# Nanobody mutations at a profilin interface

The target is profilin from Mortierellaceae: MTWESQIDELTGTGKVLAAAFYGHKGDILATSPGVTVGPTEVEKLVAAFNDDSDAISNGLYLEGTKFQYINNKDGVLQARDKESKSGMVCVLTKQSILVGFCEDDRIDNCLEAVKKTGDSLRALGK

The starting nanobody, numbered sequentially along the chain: QVQLQESGGGLVQAGGSLRLSCAASGNTSSVKPMGWYRQAPGKEREFVAAISVSGYTNYADSVKGRFTISRDNAKNTVYLQMNSLKPEDTAVYYCASNIRGYWGQGTQVTVSS

The two are predicted to dock like this:
């Protein structure tokens, strides 16, 4: 089982348009083609799992686009950008942070798929 | 409603250059991060280059050092400067949102030997 195979499984569900795994400092583990999330953006995403006050006040930037923070419940972070009608769902694991992108009106379906992968990785200590 | 319009394709000799443009039109709320993909006859569409709103870039290995993606956020336009073109670069080039859901109609690039 590789980070790349997890990306393929996620996008193969039809619920996740693009996905990426990063280390907690923003190093790339695997991405869908064309994902351009920067390392500073990853570090702020990781930080939001510890303290979401900055995300609440200032939003989260992904690929240079400001997403409105929604919540972080049960270890699953959600945000959306109404202008582009985009949603994102994010899970922090021991070894990684998983970011999944979707349409904002399908964020619940994306959450289901991303959470399932995150739970599986956490069960493996990854 | 947003449309992506590619332009700048054409016929060029090997070793030559072309500059592609992709402009968003329609609603003033803009399509944001952009990428270029290409598809040659009988082949799968492949990633070429992408750029975030803040200018962070990513390139396919086959084009690194020859192609440069750039953007003008004020005009909601993304450019692909293609230098040292090879016959293998012949394809229809598509502009796409890197949030995935909007594609242009494509512009033909033909590189002759």
């Amino acid at each position: 089982m590789t980070w790349e195979s997890q990306i393929d499984e996620l996008t193969g569900t039809g619920k996740v348009l693009a996905a990426a795994f990063y280390g907690h400092k923003g190093d790339i583990l695997a991405t869908s083609p064309g994902v351009t999330v920067g390392p500073t953006e990853v570090e702020k995403l990781v930080a939001a799992f510890n303290d979401d006050s900055d995300a609440i006040s200032n939003g989260l930037y992904l690929e240079g686009t400001k997403f409105q923070y929604i919540n972080n419940k049960d270890g699953v972070l959600q945000a959306r950008d109404k202008e582009s009608k985009s949603g994102m769902v994010c899970v922090l694991t021991k070894q990684s942070i998983l970011v999944g992108f979707c349409e904002d009106d399908r964020i619940d379906n994306c959450l289901e798929a991303v959470k399932k992968t995150g739970d599986s990785l956490r069960a493996l200590g990854k | 409603q947003v449309q992506l319009q590619e332009s700048g394709g054409g016929l060029v000799q090997a070793g030559g250059s072309l500059r592609l443009s992709c402009a968003a039109s329609g609603n003033t709320s803009s399509v944001k991060p952009m990428g270029w993909y290409r598809q040659a006859p009988g082949k799968e569409r492949e990633f070429v280059a992408a750029i975030s709103v803040s200018g962070y870039t990513n390139y396919a290995d086959s084009v690194k050092g020859r192609f440069t993606i750039s953007r003008d956020n004020a005009k909601n336009t993304v450019y692909l400067q293609m230098n040292s073109l090879k016959p293998e670069d012949t394809a229809v080039y598509y502009c796409a949102s890197n949030i995935r859901g909007y594609w242009g109609q494509g512009t033909q690039v033909t590189v002759s030997s």

All structures and binding outcomes here were computed, and nothing was measured in an assay.

## S30→D + P33→L

In the binder's CDR1, S30 grazed target E83 and P33 rested against target E63. With these mutations, predicted affinity dropped. No reliable pose emerged, so neither could be singled out, and the starting nanobody remained the working design.

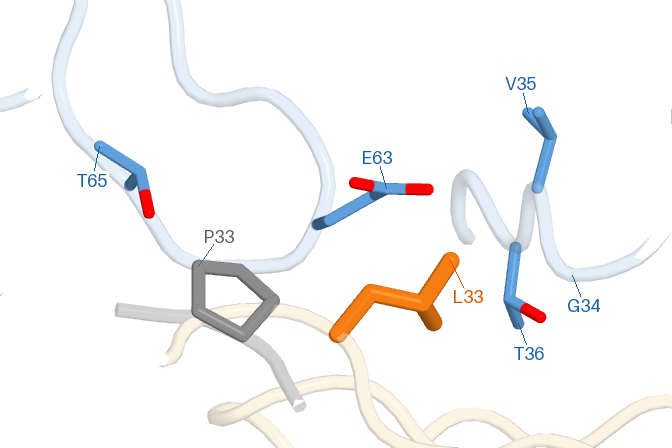
P33→L near target T36, E63 and T65, with the old side chain gray, the new one orange and target residues blue. The close-ups each come from a single predicted structure, whose polar contacts are dashed; the text goes by what most predictions agree on, which may be fewer bonds.

## S52→N + V53→T

In CDR2, S52 touched target E63, while V53 shared a backbone hydrogen bond with it and touched target G64. The mutant was predicted to bind far more tightly and became the working design. N52 hydrogen-bonded to the backbone of target T36, and T53 to that of G64. Both side chains probably suited this exposed backbone, though their contributions were not separated.

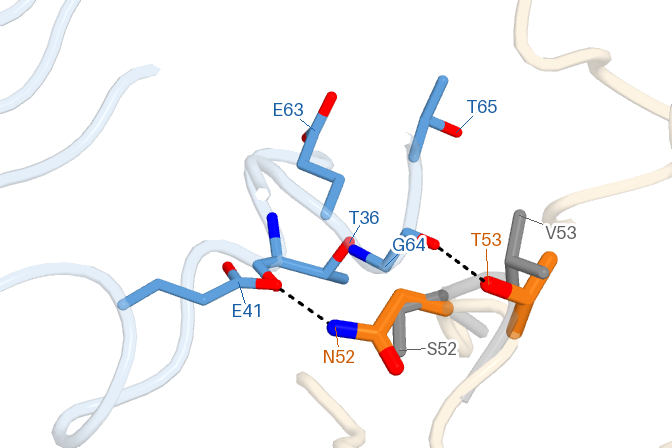
S52→N + V53→T beside target T36, E63 and G64.

## N58→K

CDR2's N58 hydrogen-bonded to the backbone of target V35. Swapping in lysine gave a stronger predicted binder, and it was kept. K58 hydrogen-bonded to target T31 and the backbone of target P33 and V35. Its length and charged amine likely let it engage several oxygens along this loop.

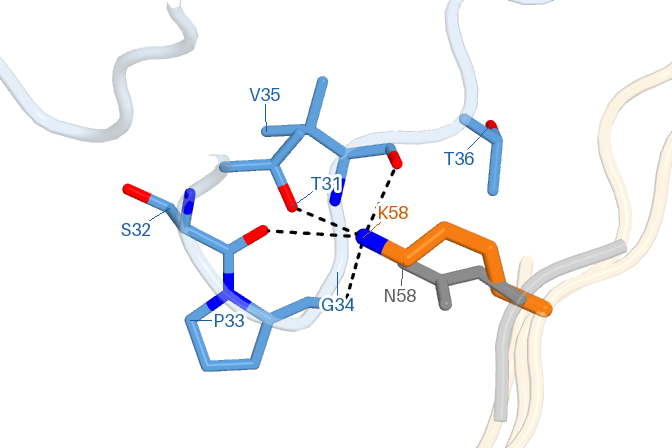
N58→K beside target T31 through T36.

## S29→T + S30→G

In CDR1, S29 brushed target E83 and S30 lay against it. The mutant showed essentially unchanged predicted binding and was not adopted. Both replacements made only glancing contact, suggesting that neither serine was essential at this stage.

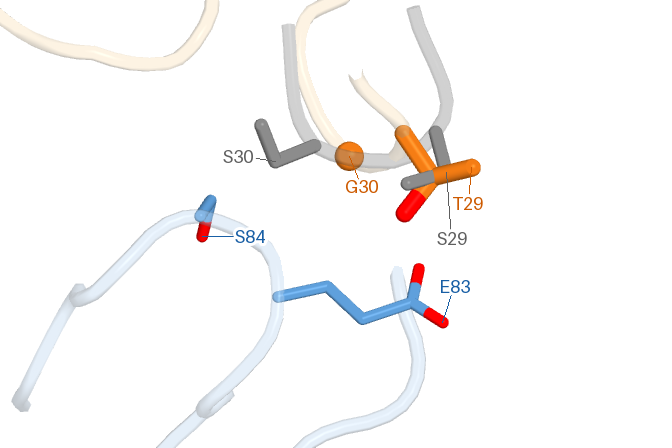
S29→T + S30→G near target E83 and S84.

## S30→E + N52→S + Y56→L

Binder S30 touched target E83, N52 bonded to target T36's backbone, and CDR2's Y56 covered target T36 through P39. The combination was predicted to be highly detrimental and gave no dependable pose. A lost hydrogen bond, a lost ring or an acid beside E83 could each have contributed.

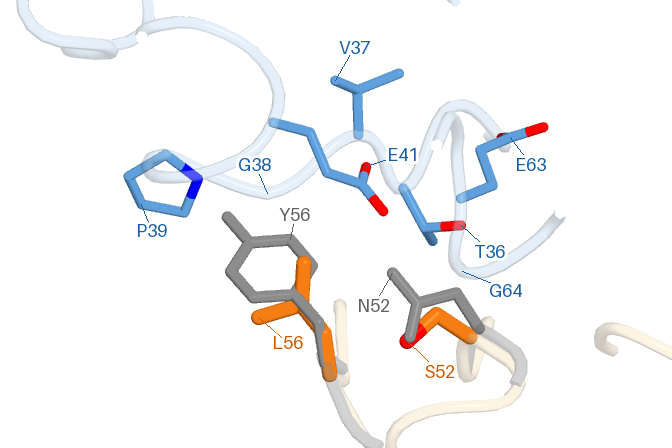
N52→S + Y56→L overlaid on the working design's pose, near target T36 through P39 and E63.

## K32→R + I99→L

CDR1's K32 had no stable contact, and CDR3's I99 touched target S84. Here, predicted affinity fell steeply. R32 reached target T65 and L99 reached target F101, but T53 lost its backbone hydrogen bond to target E63. The rearrangement may have cost more than it added.

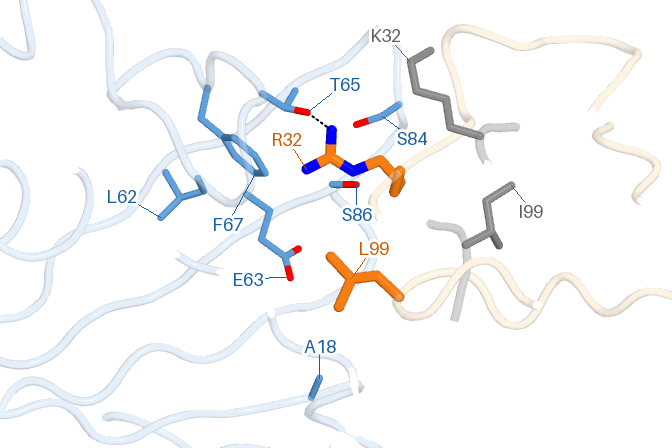
K32→R + I99→L near target A18, E63, T65 and S84.

## I99→L + R100→I + G101→M

In CDR3, I99 touched target S84, R100 touched target L17 and formed a salt bridge with target E63, and G101 had no lasting partner. This mutant was expected to bind more tightly and became the working design.

The pose shifted. L99 settled against target A18, V35, E63 and F101, M101 met target E103, and I100 only skimmed L17. Binder K32 also gained a salt bridge to target E83. Leucine on this largely hydrophobic patch plausibly helped offset the lost arginine. However, L99 had also appeared in the previous mutant, so the gain belonged to the combination.

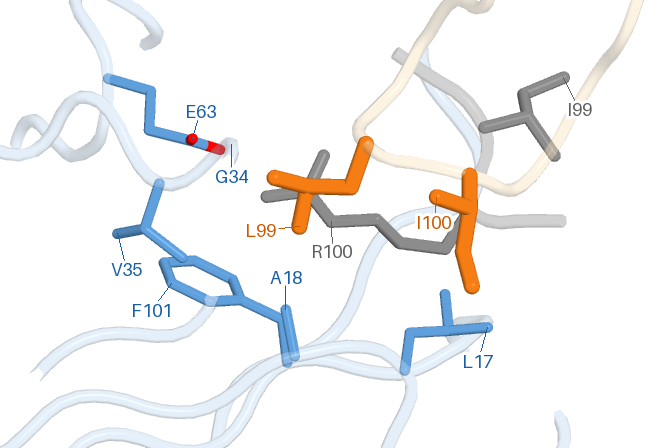
I99→L + R100→I near target L17, A18, V35, E63 and F101.

## S29→Q + P33→A

Binder S29 rested on target E83, and binder P33 hardly reached target T36 and E63. With both swapped, the model had the mutant binding much like the working design, which stayed. Q29 and A33 reproduced the old contacts, so the proline ring seemed dispensable.

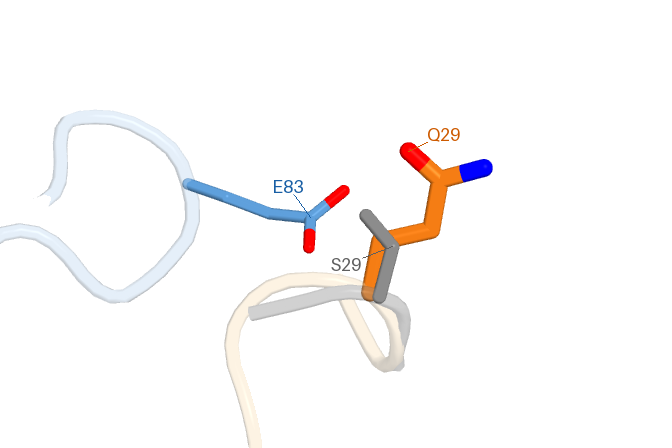
S29→Q beside target E83.

## K32→I + S54→N + K58→P

Binder K32 paired with target E83, CDR2's S54 grazed target G64, and K58 bonded to target T31 and the loop after it. The mutant showed sharply reduced predicted binding, with no trustworthy pose. Losing both lysines was a likely cause, since neither isoleucine nor proline can supply their charge or side-chain hydrogen bonds.

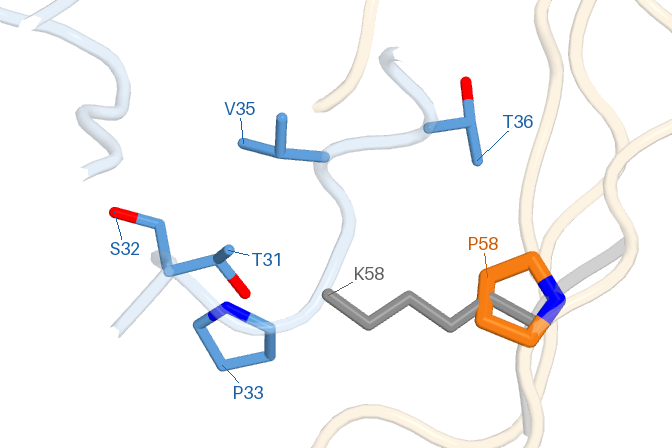
K58→P overlaid on the working design's pose, near target T31, S32, P33 and V35.

## N52→S + L99→I + M101→F

Binder N52 held target T36's backbone, L99 occupied the patch around target F101, and M101 touched target E103. These mutations were predicted to be very damaging, and the model could not place the binder with confidence. Two positions had reverted while a third gained a rigid ring, leaving the cause unresolved.

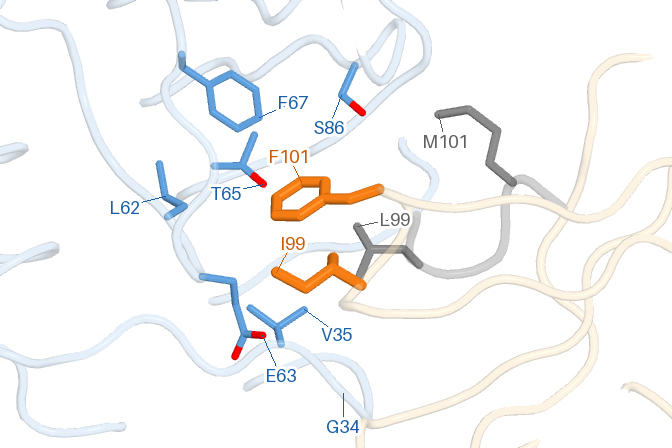
L99→I + M101→F near target V35, E63 and F67.

## N98→T

CDR3's N98 hydrogen-bonded to the backbone of target S84. With threonine there, computed affinity plunged. T98 touched target G34 instead, and neighboring L99 lost target A18 and V35. The asparagine probably both anchored the loop and positioned the leucine, which the shorter, branched threonine could not do.

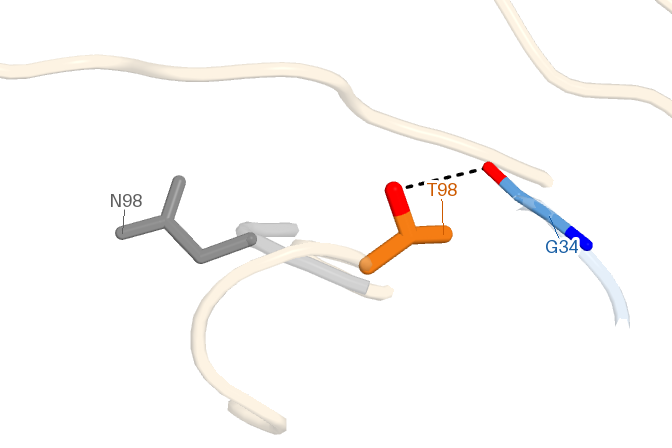
N98→T near target G34.

## I100→G

Binder I100 only skimmed target L17. The glycine mutant was expected to bind about as tightly, and isoleucine was retained. G100 made no steady contact, suggesting that the isoleucine side chain had contributed little.

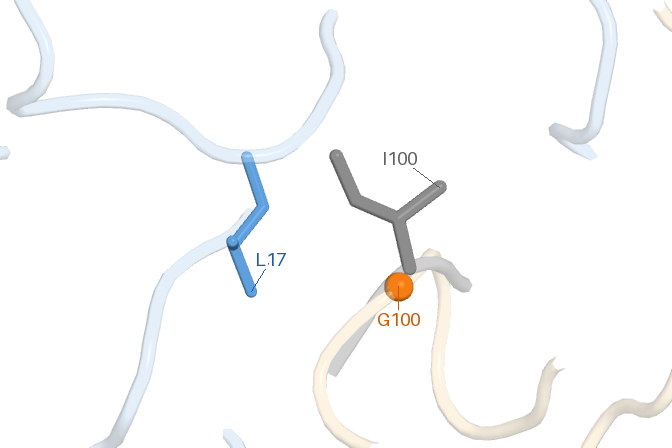
I100→G near target L17.

## K32→Q + N52→H + M101→H

Binder K32 paired with target E83, N52 bonded to target T36, and M101 lay against target E103. These swaps produced a much weaker predicted binder with no settled pose. Glutamine lacks lysine's charge, and histidine may have fitted either site poorly, but the effects could not be separated.

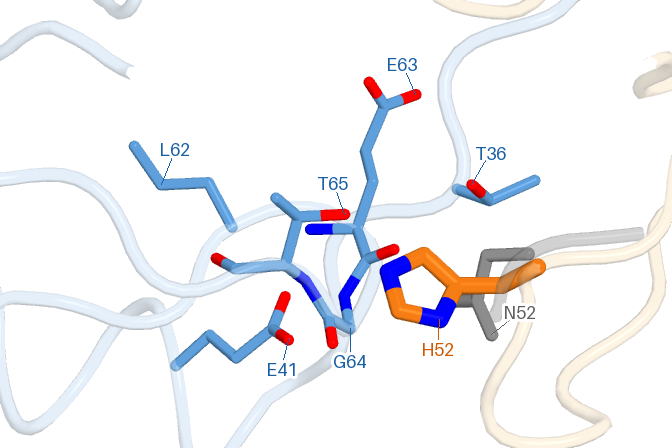
N52→H overlaid on the working design's pose, near target T36, E63 and G64.

## K32→H + N52→S + S54→P

Binder K32 touched target T65, E83 and S84, N52 bonded to target T36, and S54 grazed target G64. The mutant showed greatly reduced predicted binding. H32 kept only S84, S52 touched only target E63, and P54 leaned on G64. Losing the salt bridge and the T36 hydrogen bond probably outweighed a new bond from binder S29 to E83.

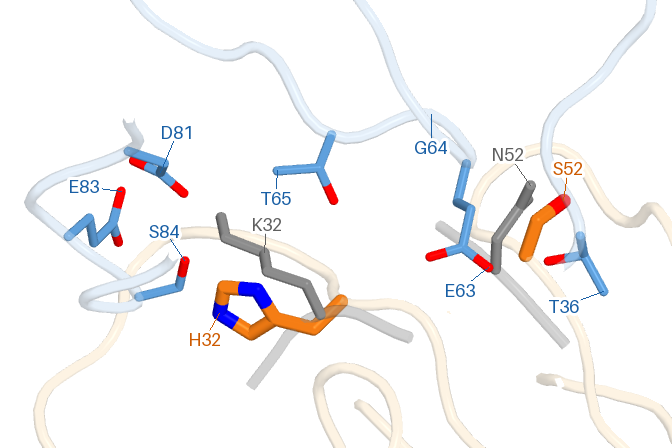
K32→H + N52→S near target T36, E63, E83 and S84.

## S30→D + S54→K + Y56→W

Binder S30 touched target S84, S54 brushed target G64, and Y56 rested on target T36. Together, the mutations were predicted to be strongly unfavorable. D30 sat close to the like-charged target E83, K54 touched G64, and W56 moved onto target G38 and P39. Repulsion was a plausible contributor, as was the lost T36 contact.

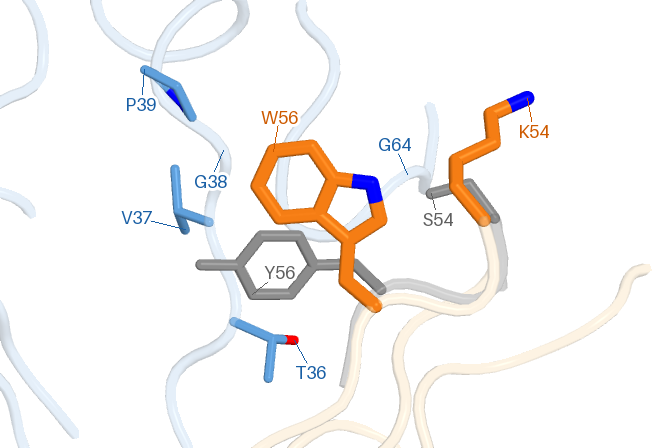
S54→K + Y56→W near target T36, G38, P39 and G64.

## S29→I

Binder S29 lay against target E83. With isoleucine, modelled affinity declined. I29 found no stable partner, and binder K32 lost its salt bridge to E83. Since polar threonine and glutamine had been tolerated in other mutants, a hydrophobic side chain may have been a poor fit beside this acid.

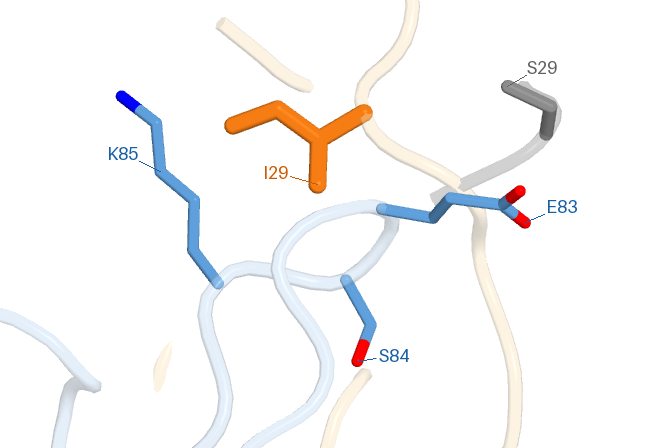
S29→I near target E83, S84 and K85.

## M101→L

Binder M101 touched target E103. The leucine mutant was expected to bind less tightly than the working design. L101 still touched E103, so the contacts did not explain the drop, although methionine's flexibility may have mattered.

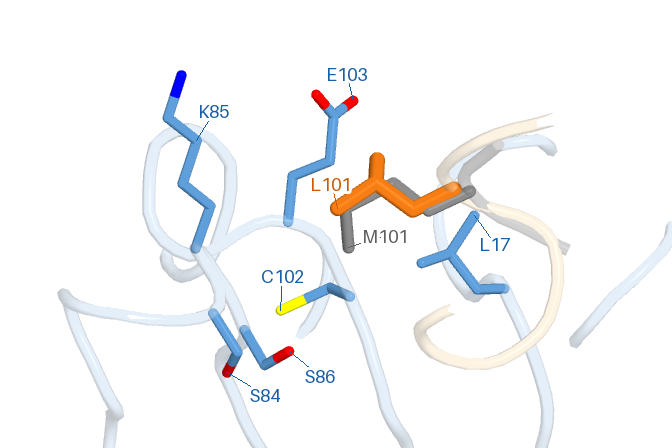
M101→L near target L17, K85 and E103.

## P33→R + T53→R

Binder P33 hardly reached target T36 and E63, while T53 hydrogen-bonded to the backbone of target E63 and G64. Two arginines gave a far weaker predicted binder. R33 formed a salt bridge with E63, but R53 lost threonine's bonds, and K58 and N98 each lost a backbone partner. The added bulk probably disturbed more than the charge pair could repay.

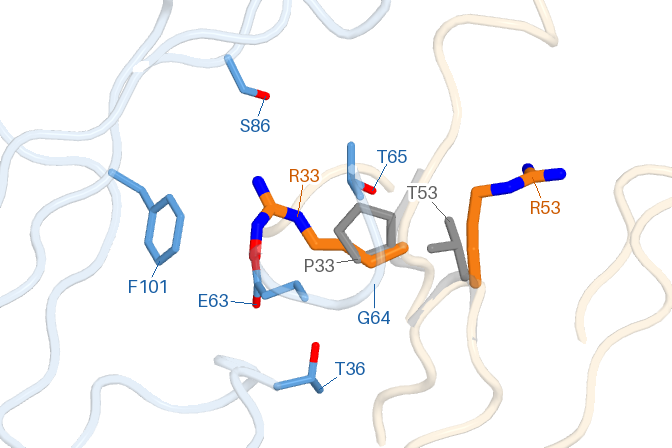
P33→R + T53→R near target T36, E63 and G64.

## S29→K + P33→F + Y56→H

Binder S29 touched target E83, P33 grazed target T36 and E63, and Y56 rested on T36. This set was predicted to be severely detrimental, with no credible pose. Crowding by F33 was one possibility, but none of the three was tested alone.

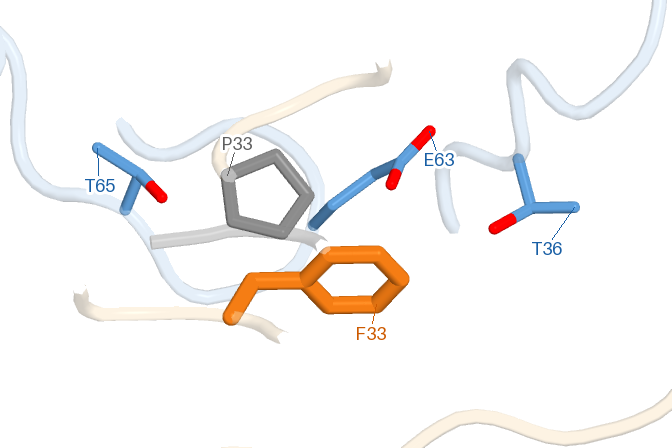
P33→F near target T36, E63 and T65.

## The resulting design

The best design carried S52→N + V53→T + N58→K + I99→L + R100→I + G101→M. It was predicted to bind far better than the starting nanobody, through a confidently modelled interface.

Its sequence: QVQLQESGGGLVQAGGSLRLSCAASGNTSSVKPMGWYRQAPGKEREFVAAINTSGYTKYADSVKGRFTISRDNAKNTVYLQMNSLKPEDTAVYYCASNLIMYWGQGTQVTVSS

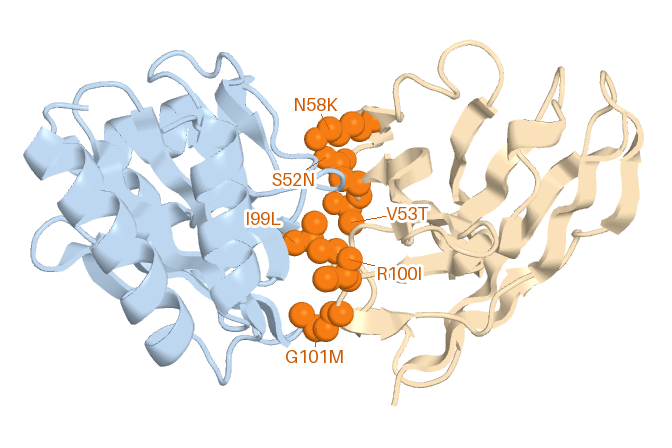
The whole final complex, with profilin pale blue, the binder pale orange and side chains that differ from the start as orange spheres.

## What this profilin wants from a binder

The predictions favored polar side chains that hydrogen-bond to exposed target backbone. Single mutations gave the clearest support for binder K58, along the target's T31 to V35 stretch, and N98, at target S84. Binder N52 and T53 helped as a pair, bonding to target T36, E63 and G64.

The favored pose also placed binder L99 on the patch around target A18, V35 and F101, and K32 against target E83, though neither was tested alone. Binder Y56 lay on target T36, and framework F47 on target P33 and G34. At binder position 101, methionine was preferred over leucine, while position 100 could do without a side chain.

The predictions argued for keeping binder position 29 polar. More tentatively, because the evidence came from combined mutations, they argued against acids at binder position 30, bulky residues at 33, and replacing K32, N52 or Y56. They also did not favor gaining a salt bridge at the expense of established backbone hydrogen bonds.